Scientist: What stands out at this site on 6-carboxy-5,6,7,8-tetrahydropterin synthase?

Colleague: A leucine in one of the target's loops, which a nanobody meets through both side chain and backbone. All structures and binding effects here are computed, not measured.

Scientist: The target sequence is: MKNQNHKIPPSSPNPPIPSVELKLDFFLESARFLKFLPSTHPCAQLHGHSFKVILAFRGSIQPQIGWLEDYVVLEKKLRPILKQLDHQVLNEIPGLENPTTELICVWLYDKIKRKIKSLHQVTIRETHNTECSYPI

The starting nanobody, numbered sequentially rather than by an antibody scheme, is: QVKLQESGGGLVQPGGSLRLSCASSVPLSSFKIVGWYRQAPGKQRELVAGIFNPDKAYYADSVKGRFTISRDDAKNTVFLQMNSLTTEDTAVYYCNAKLSSGYGGEFYWGQGTQVTVSS

Folding the sequences together gives this model.
């Protein structure tokens, strides 16, 4: 015994939970030198860089609360990791003895992903027209 | 226009001390980083120590605990105190700095000062 009402549109099925990407950006001031370059290369000298770090987080919107992640919680987890790089000589950091932008990306991804599973990608811009992203 | 001048080198016996000076013709606040480098005969120039805004010091492993970098903004001078010297520290010592800019600025080098550690 089935009762179907053709005048009322069927209730929408539960739509897929939307997936979103949340991006946060941070600025770091760090020093580094790249020791495998010839000693005459400018990057072989100890020098300072301003880095823009863009962190992309992905996941489903939480049903009742309506966000991906609590920003306050994210910032508390991110702050100790970012402080390891900010105003530091990167070469003294374990795992960053040769701190190319690419290796900084990988290092940051690995450190943050262990604490925040929604991390999708780390992007570092060191100039207005260059950037490195990891993973792809 | 920017000039760096090293001084304080000389001949010293093993275990002795020297203090090198790097005098700047402009305020040290014009630089984000000042570094000390050395070059022994037949070797590549190597970073020895650096001082990064405002007082973060870096030391190569070979000199940690023996060398101390410092700055005196009133004198426009960066110092390298070298203690417990060995013959392996024999080299010409250079300071360098870069004006506070990204990739666009040039490094300024001093002329160098000879340090010789010999019995």

The first trial is F52H, in CDR2. What is its predicted effect on affinity?

Colleague: A large reduction. The binder's Phe52 rests against the target's Ser30, Ala31, His87 and Gln88, whereas the histidine variant has no reliable placement. A smaller, more polar ring probably suits that patch poorly.

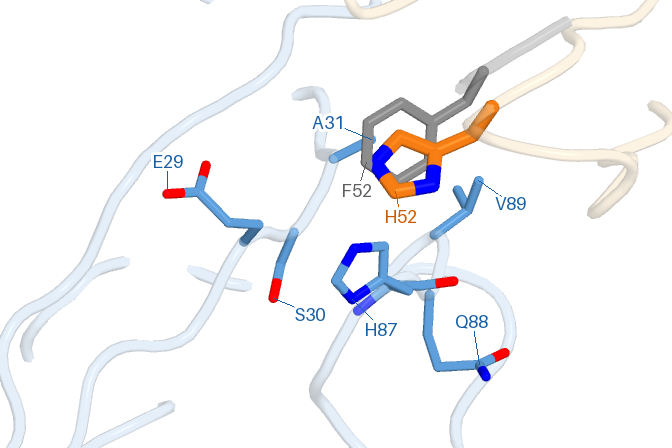
F52H near the target's Ala31, His87 and Gln88, with the old side chain gray, the new one orange and target residues blue. In every panel, a dashed line is a polar contact in that particular model; the text goes by what most predictions agree on, which may be fewer bonds.

Scientist: Is the G50Y and Y103H variant predicted to bind better?

Colleague: No, far worse. Originally the binder's Gly50 grazes the target's Leu46, and its Tyr103 leans on Thr127. The variant's position is uncertain. Tyrosine may crowd the space glycine leaves, but the swaps cannot be separated.

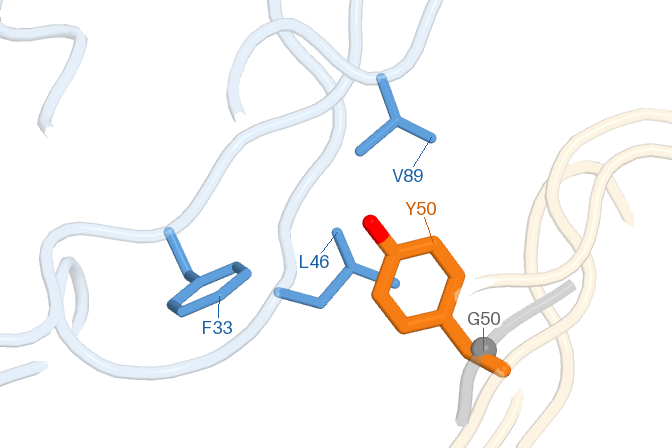
G50Y beside the target's Phe33, Leu46 and Val89.

Scientist: What affinity change is expected from F52D with K56F?

Colleague: A large decrease, with no dependable binding geometry. Aspartate puts charge where the binder's Phe52 packs, and phenylalanine cannot make Lys56's hydrogen bond to the target's Gln88. Either could be costly.

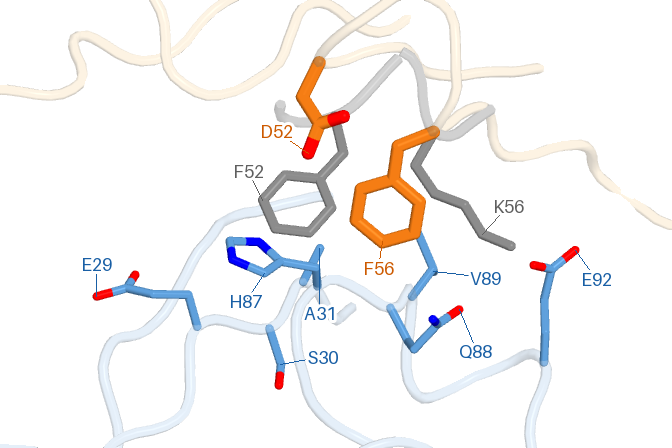
F52D and K56F, laid onto the earlier design's pose, near the target's Ala31, His87 and Gln88.

Scientist: Is I33L, in CDR1, deleterious?

Colleague: Yes, it is predicted to weaken binding. The binder's Ile33 sits against the target's Leu46 and His47, while the leucine variant cannot be placed confidently. These side chains are equal in size, so branching may matter.

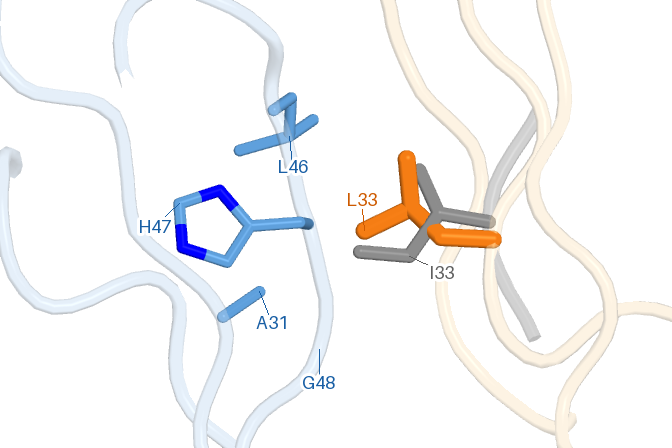
I33L beside the target's Leu46 and His47.

Scientist: Can I order G50R with Y58V without losing binding?

Colleague: No, predicted binding drops sharply, and the pose is unreliable. Arginine adds bulk and charge near the target's Leu46. Valine removes the ring that the binder's Tyr58 lays against Phe33, Val89 and Glu92. Both are plausible causes, and the starting design remains the current lead.

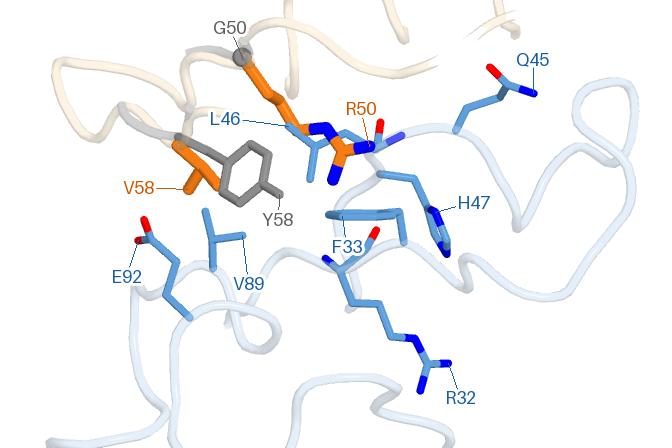
G50R and Y58V, laid onto the earlier design's pose, near the target's Phe33, Leu46, Val89 and Glu92.

Scientist: What does K98N, in CDR3, do to affinity?

Colleague: It raises predicted affinity, and the variant becomes the current lead. The binder's Lys98 has no stable contact, while asparagine just reaches the target's His47 and Gly48. Elsewhere, the binder's Phe52 gains contact with Glu29, and its Asp55 hydrogen-bonds to His87. A shorter, neutral side chain may let the surfaces settle together.

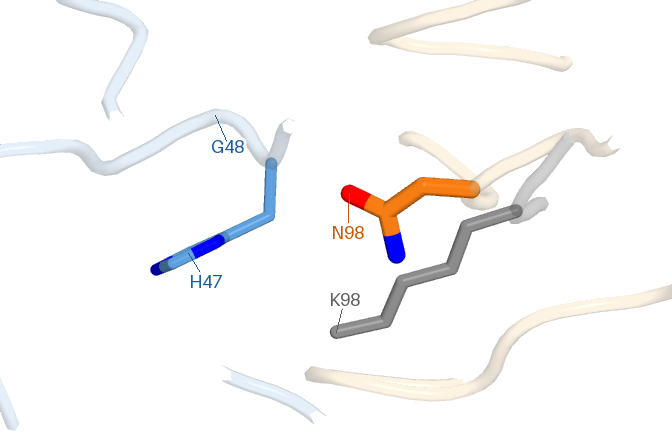
K98N near the target's His47 and Gly48.

Scientist: Is F52L predicted to be the better binder?

Colleague: No, worse. Leucine keeps the target's Ala31 and Gln88 and adds Val89, but loses Glu29, Ser30 and His87. The binder's Asp55 also loses its bond to His87. In this background, leucine seems to cover the patch less well.

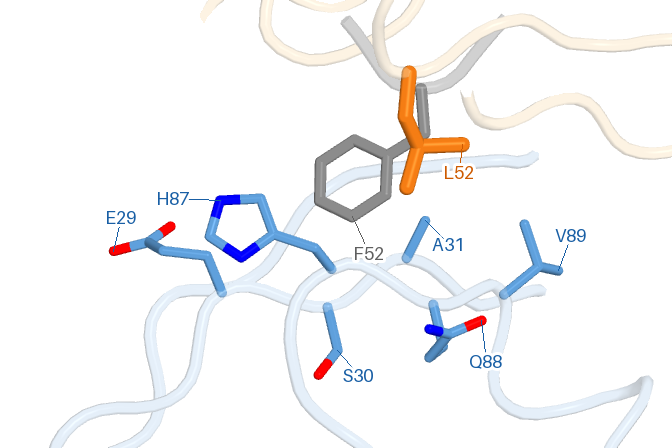
F52L among the target's Glu29, Ser30, Ala31, His87, Gln88 and Val89.

Scientist: What change is expected from S100D with F107H?

Colleague: None to speak of, so neither is kept. Binder position 100 makes no lasting contact either way. Phe107 touches the target's Pro42, Gln45 and His47, while histidine retains only Gln45. The contacts don't explain why that costs so little.

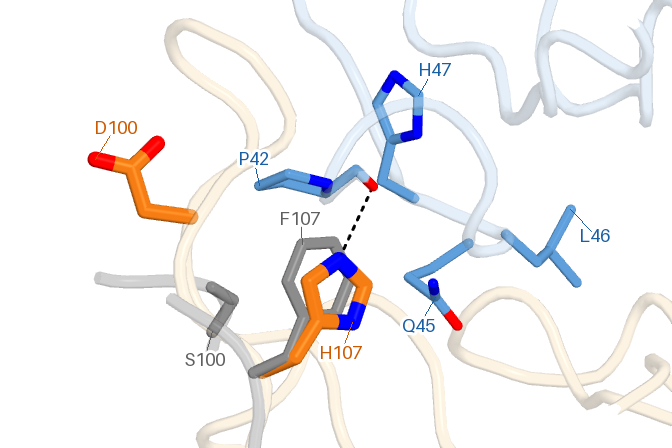
S100D and F107H, with the target's Pro42, Gln45 and His47.

Scientist: Is I33T with F107H deleterious to binding?

Colleague: No, it is predicted to be advantageous, and both swaps enter the current lead. Threonine keeps isoleucine's packing against the target's Leu46 and His47 and adds a hydrogen bond to Leu46's backbone. The binder's His107 gives up phenylalanine's contact with His47, keeps Pro42 and Gln45, and bonds to Pro42's backbone. Both pair polar groups with the target's main chain, but neither earns the credit alone.

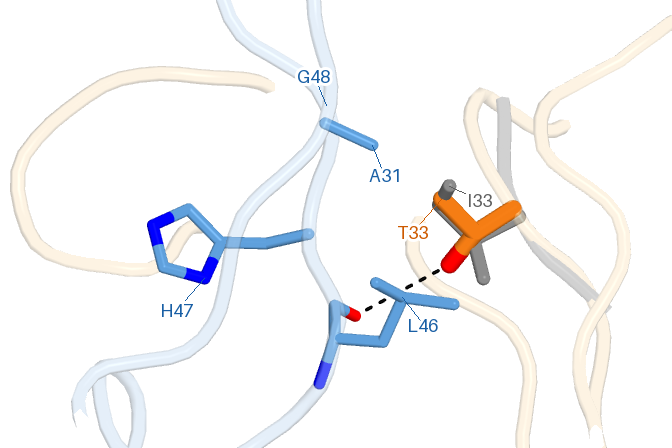
I33T beside the target's Leu46, His47 and Gly48.

Scientist: Can I order Y103L without worrying?

Colleague: Yes, predicted binding holds steady, and the current lead stays. Leucine touches the target's Thr127 as tyrosine does, so the ring appears dispensable.

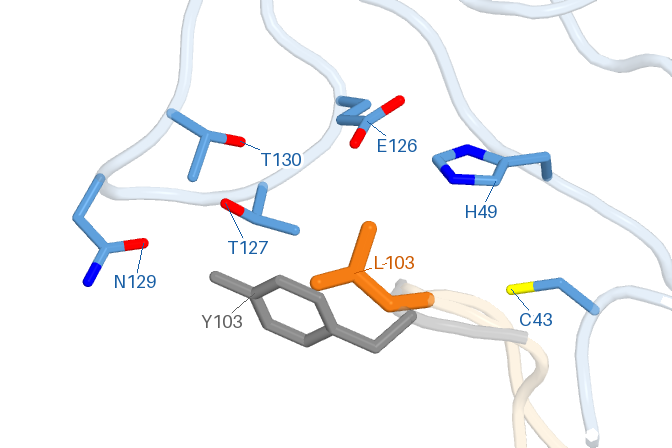
Y103L near the target's His49 and Thr127.

Scientist: What does Y58W do to affinity?

Colleague: It leaves predicted affinity about the same, so tyrosine stays. Both rings meet the target's Phe33, Val89 and Glu92. The larger one fits but finds no new partner.

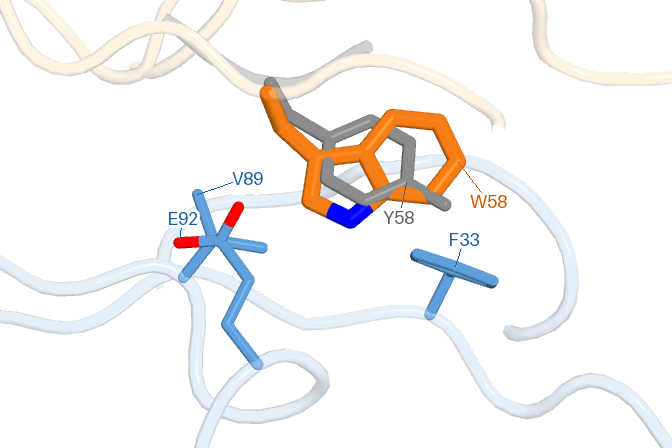
Y58W beside the target's Phe33, Val89 and Glu92.

Scientist: Is the T33V variant predicted to bind better?

Colleague: No, comparably, and threonine stays. Valine preserves the packing against the target's Leu46 and His47 without the backbone hydrogen bond, and the binder's Tyr103 slips off Thr127. Isoleucine, threonine and valine all branch at the beta carbon, unlike leucine, so shape may count for more than that bond.

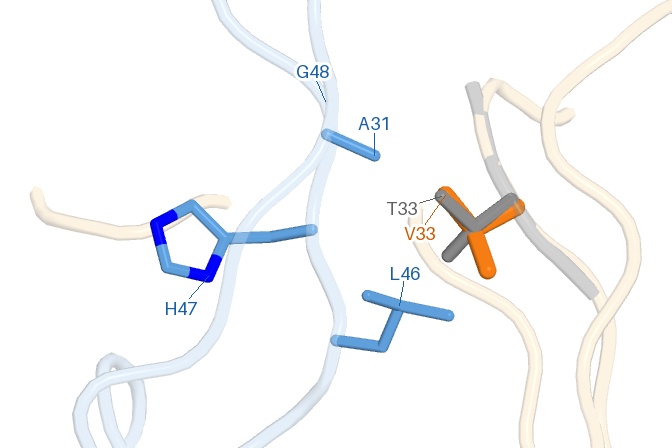
T33V beside the target's Leu46 and His47.

Scientist: What change is expected from S100N with G102L?

Colleague: Hardly any, and neither is adopted. Asparagine skims the target's Gly48 as serine does. Glycine brushes His49 and Thr127, leucine only Thr127, and the binder's Tyr103 loses contact. This stretch of CDR3 seems peripheral.

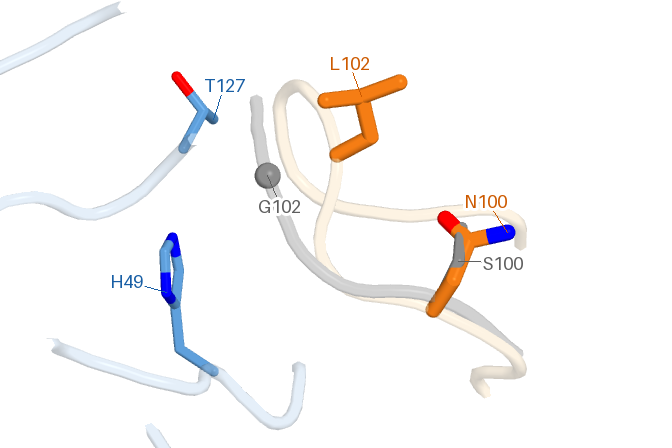
S100N and G102L, with the target's His49 and Thr127.

Scientist: Is Y58L with G102S deleterious?

Colleague: Yes, predicted binding weakens. Leucine keeps the target's Phe33 and Val89 but trades Glu92 for Leu46. Serine grazes Thr127 and loses glycine's faint contact with His49. Since binder position 102 tolerated leucine, I suspect the missing ring at 58, though that swap is not isolated.

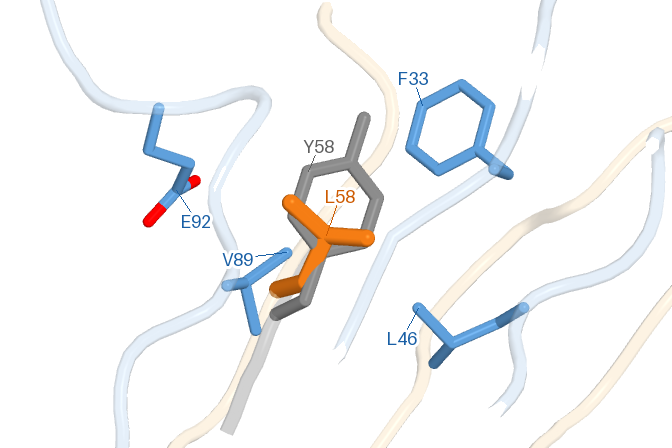
Y58L near the target's Phe33, Leu46, Val89 and Glu92.

Scientist: Can I order F52L with G105P without losing binding?

Colleague: Yes, binding is predicted to improve, and this becomes the current lead. The binder's Gly105 only brushes the target's Pro42, whereas proline nestles against Pro42, Cys43 and His47 and may stiffen CDR3. Leu52 holds phenylalanine's contacts except Glu29. The binder's Lys32 gains a hydrogen bond to Ser50, its Pro54 and Lys56 reach His87, and its Tyr103 leaves Thr127.

Proline is a tempting explanation, since F52L alone fared worse. But binder positions 33 and 107 have changed since then, and G105P is never tried alone.

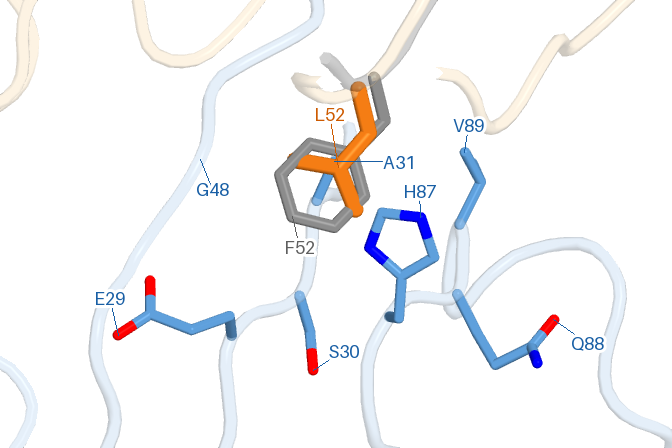
F52L near the target's Ser30, Ala31, His87 and Gln88.

Scientist: What does K32E with Y103M do to affinity?

Colleague: It reduces predicted affinity. The binder's Lys32 forms a salt bridge with the target's Glu29, bonds to Ser50 and touches Gly48. Glutamate keeps only Gly48, and the binder's Pro54 loses His87. Neither residue at 103 holds a contact, so negative charge facing Glu29 is the likelier cause.

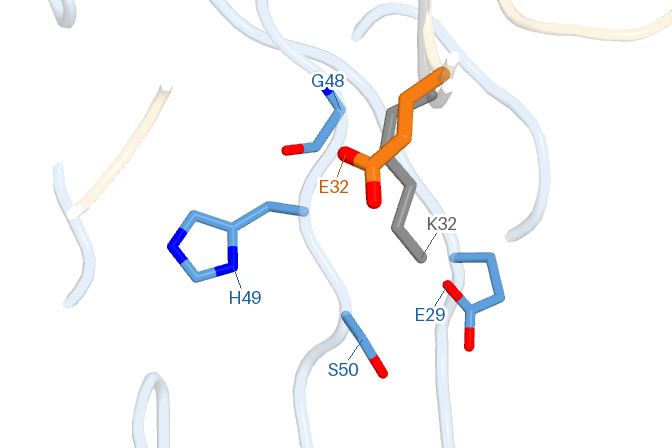
K32E near the target's Glu29, Gly48 and Ser50.

Scientist: Which design is best overall?

Colleague: The one carrying I33T, F52L, K98N, G105P and F107H. It is predicted to bind far better than the start, with a confidently modelled interface. Its sequence is: QVKLQESGGGLVQPGGSLRLSCASSVPLSSFKTVGWYRQAPGKQRELVAGILNPDKAYYADSVKGRFTISRDDAKNTVFLQMNSLTTEDTAVYYCNANLSSGYGPEHYWGQGTQVTVSS

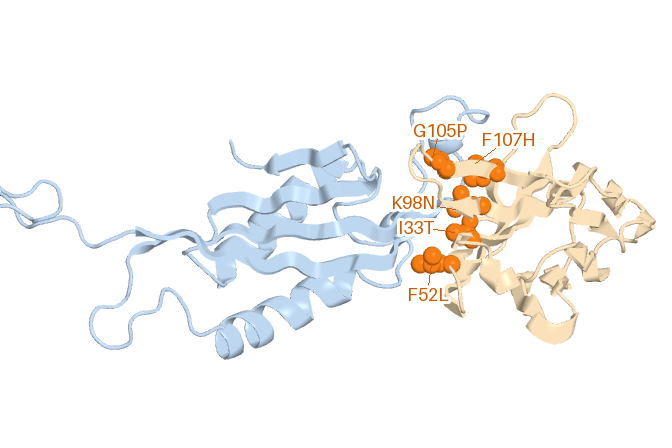
The final complex, with the target pale blue, the binder pale orange and side chains differing from the start as orange spheres.

Scientist: So what does this target want from a binder?

Colleague: The predictions favor a positive charge at binder position 32, facing the target's Glu29, and a beta-branched residue at 33 against Leu46 and His47. In CDR2 they favor an aromatic ring at 58 and a hydrophobic side chain at 52, with leucine depending on its background. The binder's Asp55 and Lys56 supply hydrogen bonds to His87 and Gln88.

In CDR3 they favor Asn98, which bonds to the target's Gly48 backbone in the final model, together with Pro105 and His107 around Pro42. Binder positions 100, 102 and 103 look forgiving. The framework's Tyr37, Gln44, Leu47 and Trp109 cover the target's Phe33, Ser39, Gln45 and Leu46, but go untested.

The predictions argue against leucine at binder position 33 and polar residues at 52. On the weaker evidence of paired swaps, they also discourage negative charge at 32, bulk at 50 and losing the ring at 58.